# Editing a minibinder against a Clostridium cold-shock protein

The target is a cold-shock protein from Clostridium: MEKRTGTVKKIVSERGFGFIKDQENDYFFHFSNMVDPDKFKQLEIGDKVEFDISQDKSNREVAINIKGADI

The starting binder has 94 residues: NELIDISLKSLEKEEPTEKDDILDQLMAVTNMINWIIKKKIKISLLKLDRIKKVVIKLVTAGKKYFPKSKEISSDIKNLIEAFLKLDKVVKASQ

Structure prediction before any mutation:
């Protein structure tokens, strides 16, 4: 399974969530779906990230296993 | 956990009235609750009550402002299910 790459589109730091975009869609993410949730505070709009797509119980596609695209 | 405490303080603020805000907060609280359960994070009965009040506020707002929205109704169901699991886990650990 190949990981997706995208960028942070929006962060609501005080509520623990944001959105990641790739070429196709925007994906909601919560800090609990990051590989390291403690790094949520370091995320900024425009940051490059790797992630997987999952469906929630409402069948929305959301981002999980989120980590920085370290170079 | 610091991220839980920061999130809970913000989510306790004023009732949201816009559809996208309500949907975002329903998803955020559901994810926070599920994470507490999955990681077996210990929370006090006082913190459980704070979470319960946020749940009631969001469910009330969703039903008040968007009673016919299938999206909001689905997210309300998911939130209630998550909270009931948390309630059982915390009370069993007392």
């Amino acid at each position: 399974m190949e990981k997706r790459t995208g960028t942070v589109k929006k962060i609501v730091s005080e509520r623990g969530f944001g959105f990641i975009k790739d070429q196709e869609n925007d994906y909601f993410f919560h800090f609990s779906n990051m590989v390291d949730p403690d790094k949520f505070k370091q995320l900024e709009i425009g940051d490059k990230v790797e992630f997987d797509i999952s469906q929630d119980k409402s069948n929305r596609e959301v981002a999980i296993n989120i980590k920085g695209a370290d170079i | 956990n610091e991220l839980i405490d920061i999130s809970l303080k913000s989510l306790e603020k004023e009732e949201p009235t816009e559809k996208d805000d309500i949907l975002d907060q329903l998803m955020a609280v559901t994810n926070m609750i599920n994470w507490i359960i999955k990681k077996k994070i210990k929370i006090s009965l006082l913190k459980l009550d704070r979470i319960k009040k946020v749940v009631i506020k969001l469910v009330t707002a969703g039903k008040k402002y968007f009673p016919k929205s299938k999206e909001i109704s689905s997210d309300i169901k998911n939130l209630i299910e998550a909270f009931l699991k948390l309630d059982k886990v915390v009370k069993a650990s007392q």

The target's site centres on the aromatic residues Phe17, Phe19, Phe28 and His30, which face binder helix 2. Helix 1 meets the target's Arg15, Phe31 and Lys41, while helix 4 lies near its Lys57, Ser58 and Arg60.

Every structure and outcome here is computed, with nothing measured in a laboratory. Each variant is built on and compared with the baseline, the best design so far.

## Tyrosine in place of Gln25

Which way does predicted affinity move with tyrosine at binder position 25? Sharply downward. The original glutamine, in helix 2, only grazes the target's Arg15. With tyrosine, the binder cannot be placed reliably, perhaps because a bulky ring fits poorly here.

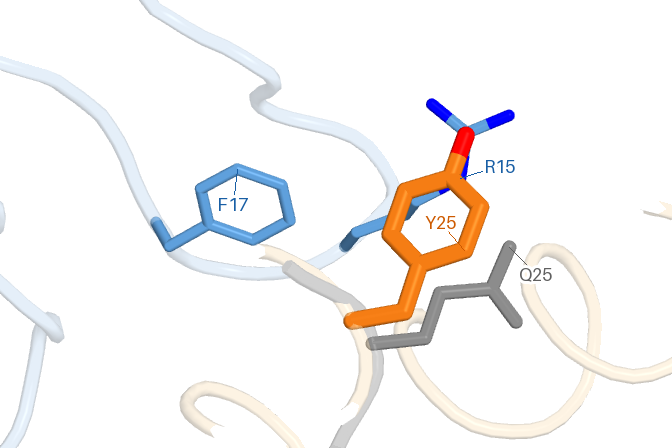
Tyrosine (orange) in place of Gln25 (gray), with the target's Arg15 and Phe17 (blue). Dashes in these pictures mark polar contacts in a single prediction; a bond that most other predictions lack is treated as absent in the text.

## Tyrosine in place of Trp35

Does the Tyr35 variant show enhanced predicted affinity? Yes, and it becomes the baseline. This helix 2 position still meets the target's Phe31 and Ser32 but leaves Pro37, while binder Leu3 trades the target's Pro37 for Phe40. The smaller ring may let neighbouring side chains settle better.

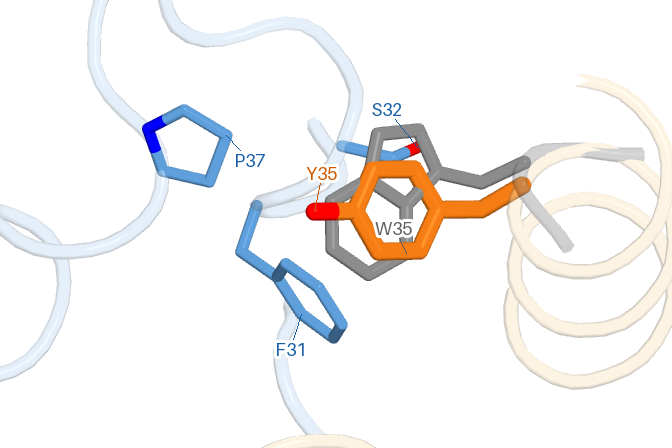
Tyrosine in place of Trp35, with the target's Phe31, Ser32 and Pro37.

## Valine in place of Ile6, asparagine in place of Glu71

Consider Val6 with Asn71. Does the pair raise, lower or preserve predicted binding? It preserves it, and the baseline stays. Valine touches the target's Glu14 as isoleucine does, and neither residue at 71 holds a steady contact. New polar links to the target's Arg15 bring no evident gain.

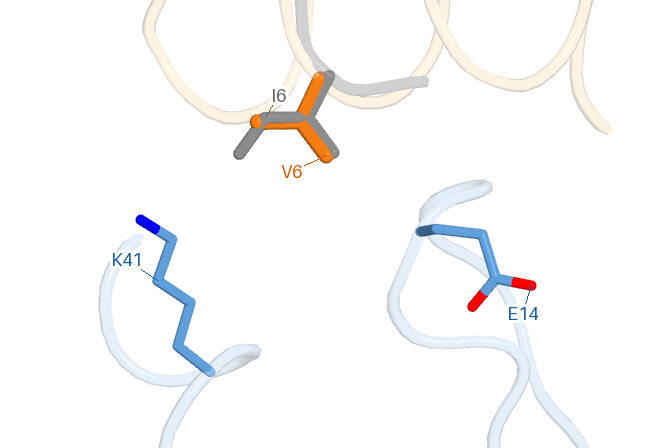
Valine in place of Ile6, with the target's Glu14 and Lys41.

## Phenylalanine in place of Met27

Where does modelled affinity go with Phe27? Downward. The ring keeps methionine's contacts with the target's Phe28 and Arg60 and adds Val62. Despite other new contacts, binder Asn31 and Ser74 lose hydrogen bonds and Asp24 leaves the target's Phe19, suggesting that extra bulk on helix 2 disturbs the fit.

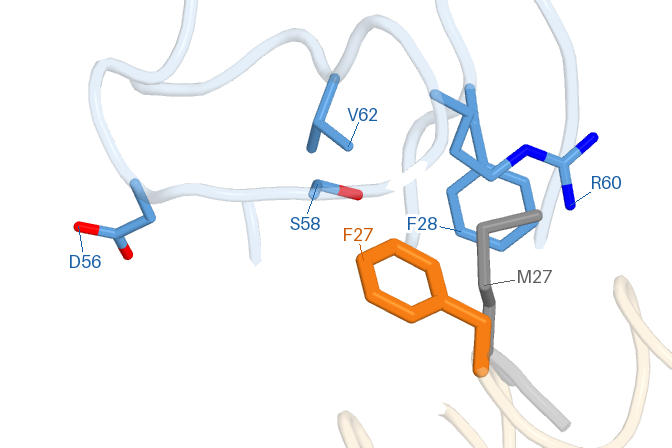
Phenylalanine in place of Met27, with the target's Phe28, Arg60 and Val62.

## Glycine in place of Ala28

Is the Gly28 variant expected to bind more tightly? No, far more weakly. Alanine's methyl group rests against the target's Phe17. Glycine loses that contact, although its backbone hydrogen-bonds to the target's His30. The missing methyl and a more flexible helix 2 could both contribute.

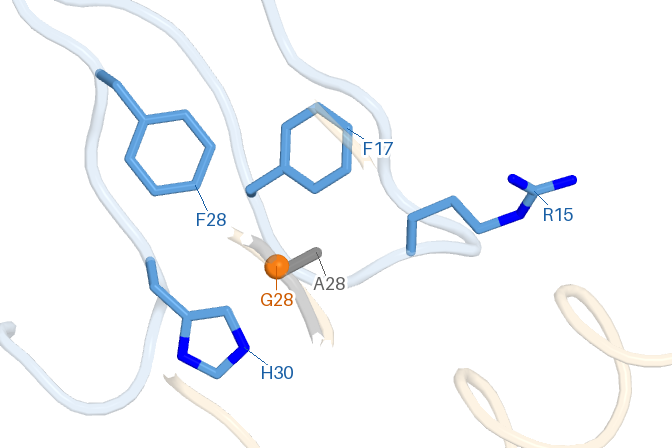
Glycine in place of Ala28, with the target's Phe17, Phe28 and His30.

## Phenylalanine in place of Asp24, aspartate in place of Gln25

Take Phe24 with Asp25. Do they raise, lower or preserve computed binding? They raise it, and both enter the baseline. Phenylalanine extends position 24's contacts from the target's Phe17 and Phe19 to Phe28, replacing a charge with a ring among rings. Aspartate turns a glancing contact with the target's Arg15 into a salt bridge. Either edit, or both, could explain the gain.

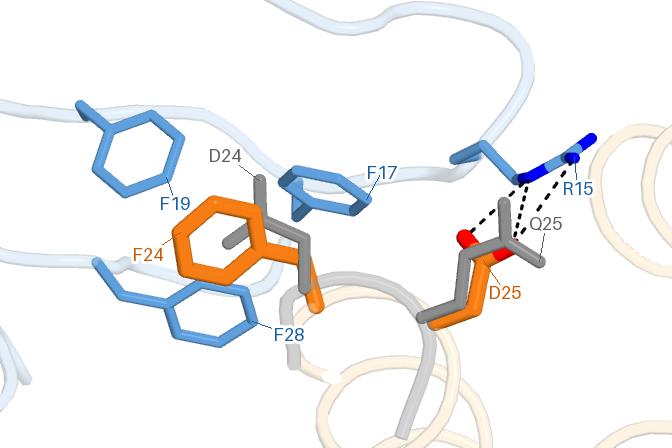
Phenylalanine in place of Asp24 and aspartate in place of Gln25, with the target's Arg15, Phe17, Phe19 and Phe28.

## Methionine in place of Leu3, tyrosine in place of Leu23

In which direction do Met3 and Tyr23 move predicted affinity? Downward. Methionine, in helix 1, keeps leucine's target partners Phe31, Phe40 and Lys41. Tyrosine hydrogen-bonds to the target's Arg60, which Leu23 only brushes, while binder Asp25 loses its close fit against the target's Arg15. These contacts do not single out a cause.

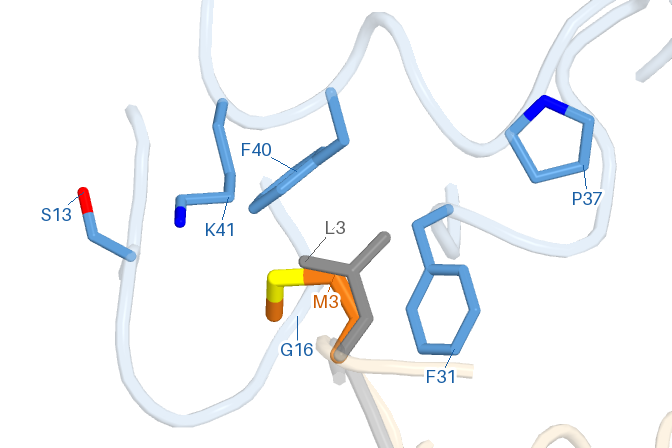
Methionine in place of Leu3, with the target's Phe31, Phe40 and Lys41.

## Lysine in place of Ser7, tyrosine in place of Phe24

Does the variant with Lys7 and Tyr24 show enhanced modelled affinity? No, greatly diminished. Serine touches the target's Arg15, whereas lysine reaches from Ser13 through Gly16. Tyrosine retains phenylalanine's aromatic partners. Binder Glu2 and Leu3 lose the target's Lys41 and Phe40, respectively. Lysine may displace helix 1, or tyrosine's hydroxyl may be costly to bury.

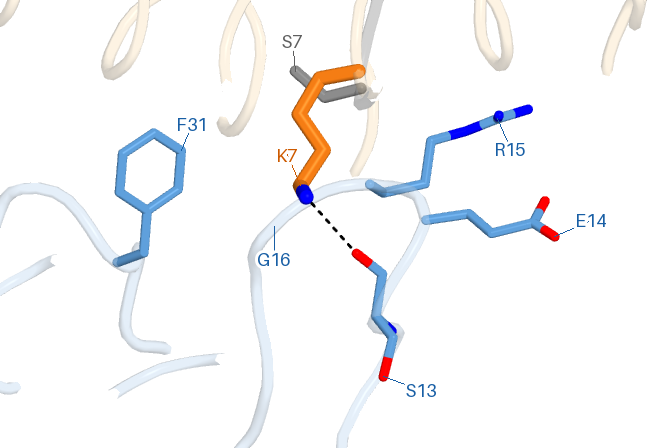
Lysine in place of Ser7, with the target's Ser13, Glu14, Arg15 and Gly16.

## Valine in place of Ile6, proline in place of Ala28

Consider Val6 with Pro28. Is predicted binding raised, lowered or preserved? It is greatly lowered. Valine meets the target's Glu14, and proline adds the target's Phe28 to alanine's contacts, but binder Phe24 loses that ring and contacts with the target's Arg15 thin out. Since an earlier variant tolerates Val6, proline distorting helix 2 is the likelier cause.

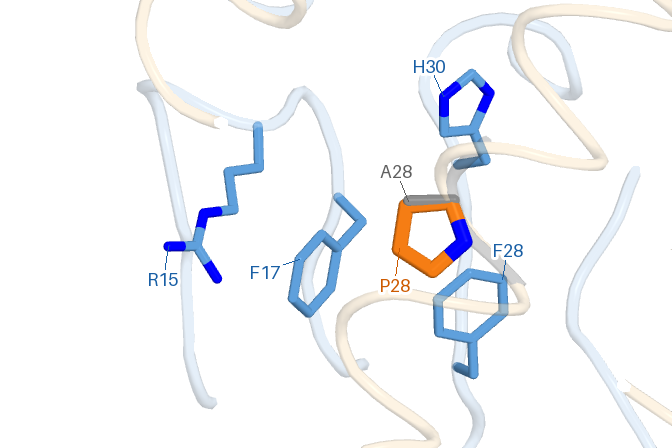
Proline in place of Ala28, with the target's Phe17, Phe28 and His30.

## Lysine in place of Asn78

Which way does computed affinity shift with Lys78? Downward. This helix 4 residue keeps its hydrogen bond to the target's Ser58 and gains a salt bridge to Asp56, but leaves Lys57 and brings positive charge near Arg60. Repulsion, along with the loss of binder Asp75's hydrogen bond, may outweigh the new bridge.

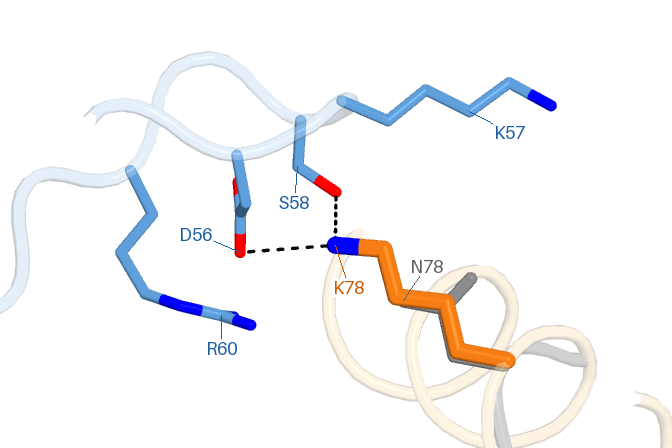
Lysine in place of Asn78, with the target's Asp56, Lys57, Ser58 and Arg60.

## Leucine in place of Asp25, arginine in place of Glu81

Do Leu25 and Arg81 enhance predicted affinity? No, it falls steeply, and no dependable bound arrangement emerges. Leucine cannot reproduce aspartate's salt bridge to the target's Arg15, and arginine reverses a charge at the edge of the target's Lys57. The lost bridge is a plausible cause, though neither edit is tested alone.

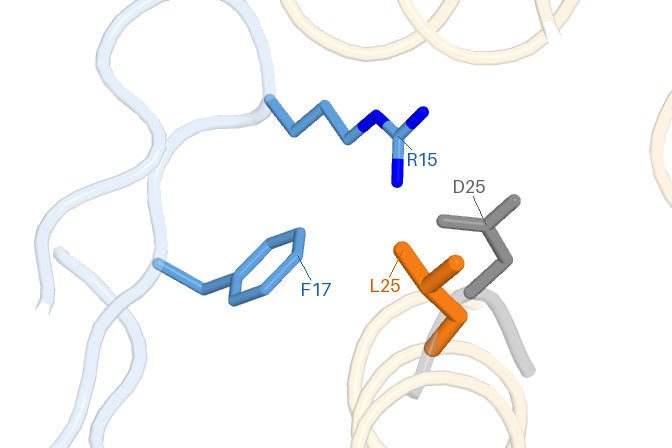
Leucine in place of Asp25, with the target's Arg15 and Phe17.

## Glutamine in place of Lys52

Does Gln52 raise, lower or preserve expected binding? It preserves it, and the edit is not kept. Neither side chain at this helix 3 position makes lasting contact with the target, which probably explains the indifference.

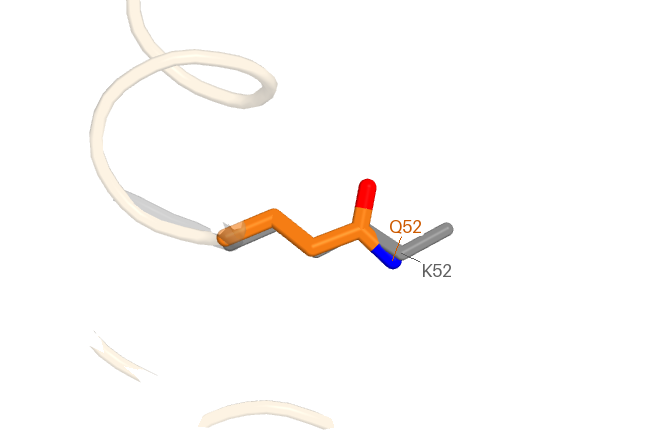
Glutamine in place of Lys52, with no target residue near enough to draw.

## Tyrosine in place of Asp75

Where does predicted affinity move with Tyr75? Upward, making this the new baseline. Aspartate, in helix 4, hydrogen-bonds to the target's Ser58 and pairs with Arg60. Tyrosine instead lies against Asp56 and Ser58 and hydrogen-bonds to Asp56. Its broader surface may outweigh losing both the salt bridge and binder Asn78's contact with the target's Lys57.

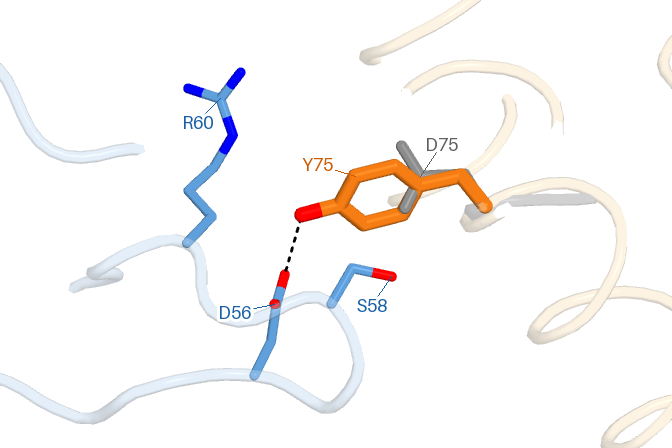
Tyrosine in place of Asp75, with the target's Asp56, Ser58 and Arg60.

## Aspartate in place of Leu11

Does the Asp11 variant show enhanced computed affinity? No, much diminished. Leucine, in helix 1, leans on the target's Arg15. Aspartate finds no steady partner, and binder Ser10 loses its hydrogen bonds to that arginine. Nonpolar support seems to matter more here than an opposite charge.

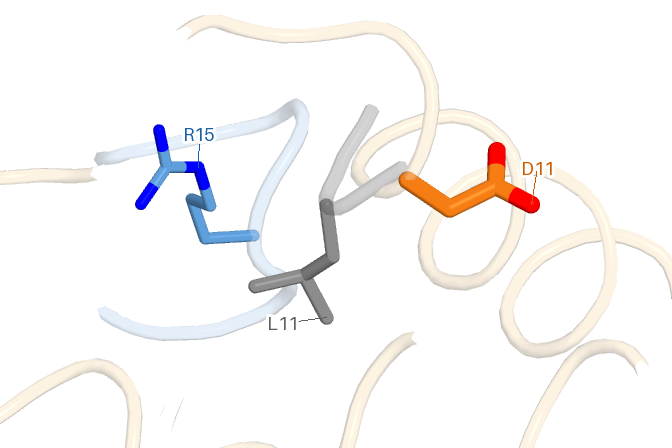
Aspartate in place of Leu11, with the target's Arg15.

## Aspartate in place of Glu14

Consider Asp14 in the binder's loop. Does it raise, lower or preserve modelled binding? It preserves it, so the baseline keeps glutamate. The shorter acid still forms a salt bridge with the target's Arg15, which apparently suffices even though binder Ser10 loses its backbone hydrogen bond there.

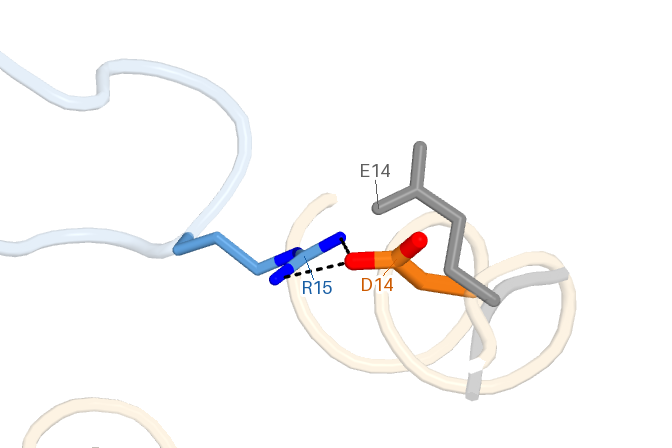
Aspartate in place of binder Glu14, with the target's Arg15.

## Serine in place of Glu14

Which direction does predicted affinity take with binder Ser14? Downward. Serine scarcely reaches the target's Arg15, the salt bridge disappears, and binder Ser10 and Ala28 lose backbone hydrogen bonds to the target. Set beside the aspartate variant, this suggests that charge matters more than exact length.

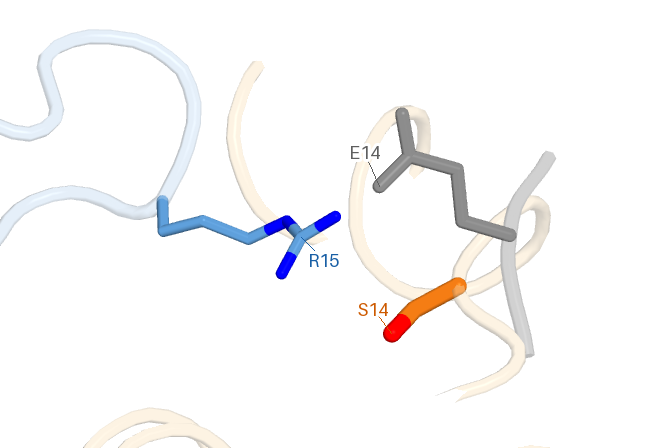
Serine in place of binder Glu14, with the target's Arg15.

## The resulting design and what the target wants

The best design carries phenylalanine in place of Asp24, aspartate in place of Gln25, and tyrosine in place of both Trp35 and Asp75. Its interface is confidently modelled, and its predicted binding is far better than the starting binder's.

Its sequence is: NELIDISLKSLEKEEPTEKDDILFDLMAVTNMINYIIKKKIKISLLKLDRIKKVVIKLVTAGKKYFPKSKEISSYIKNLIEAFLKLDKVVKASQ

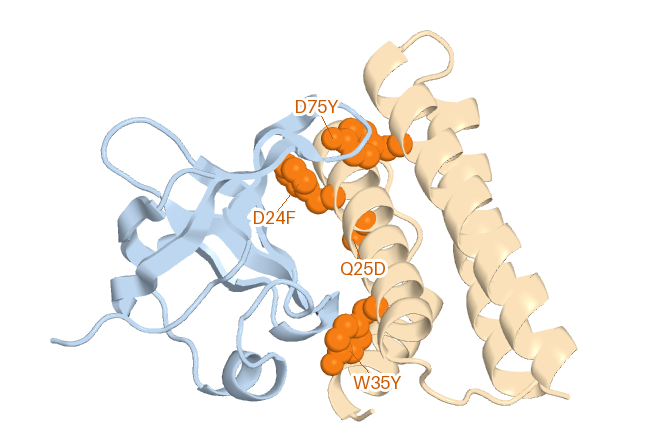
The whole final complex, with the target pale blue, the binder pale orange and the side chains that differ from the start as orange spheres.

The predictions favor a helix 2 that fits closely over the target's aromatic surface, with phenylalanine at binder position 24, flexible methionine at 27, small, helix-friendly alanine at 28 and tyrosine at 35. Around the target's Arg15, they favor acids at binder positions 14 and 25, hydrogen bonding from Ser10 and nonpolar support from Leu11. The gain from Phe24 and Asp25 is seen only as a pair. On helix 4, they favor Tyr75 and neutral, polar Asn78 beside the target's Asp56 to Ser58 stretch.

They disfavor glycine or proline at binder position 28, phenylalanine at 27, aspartate at 11, serine at 14 and lysine at 78. Variants with tyrosine or leucine at 25 also fare poorly, although Leu25, like Pro28, appears only alongside another edit. Added contacts alone do not ensure better predicted binding, so each needs weighing against the contacts it displaces.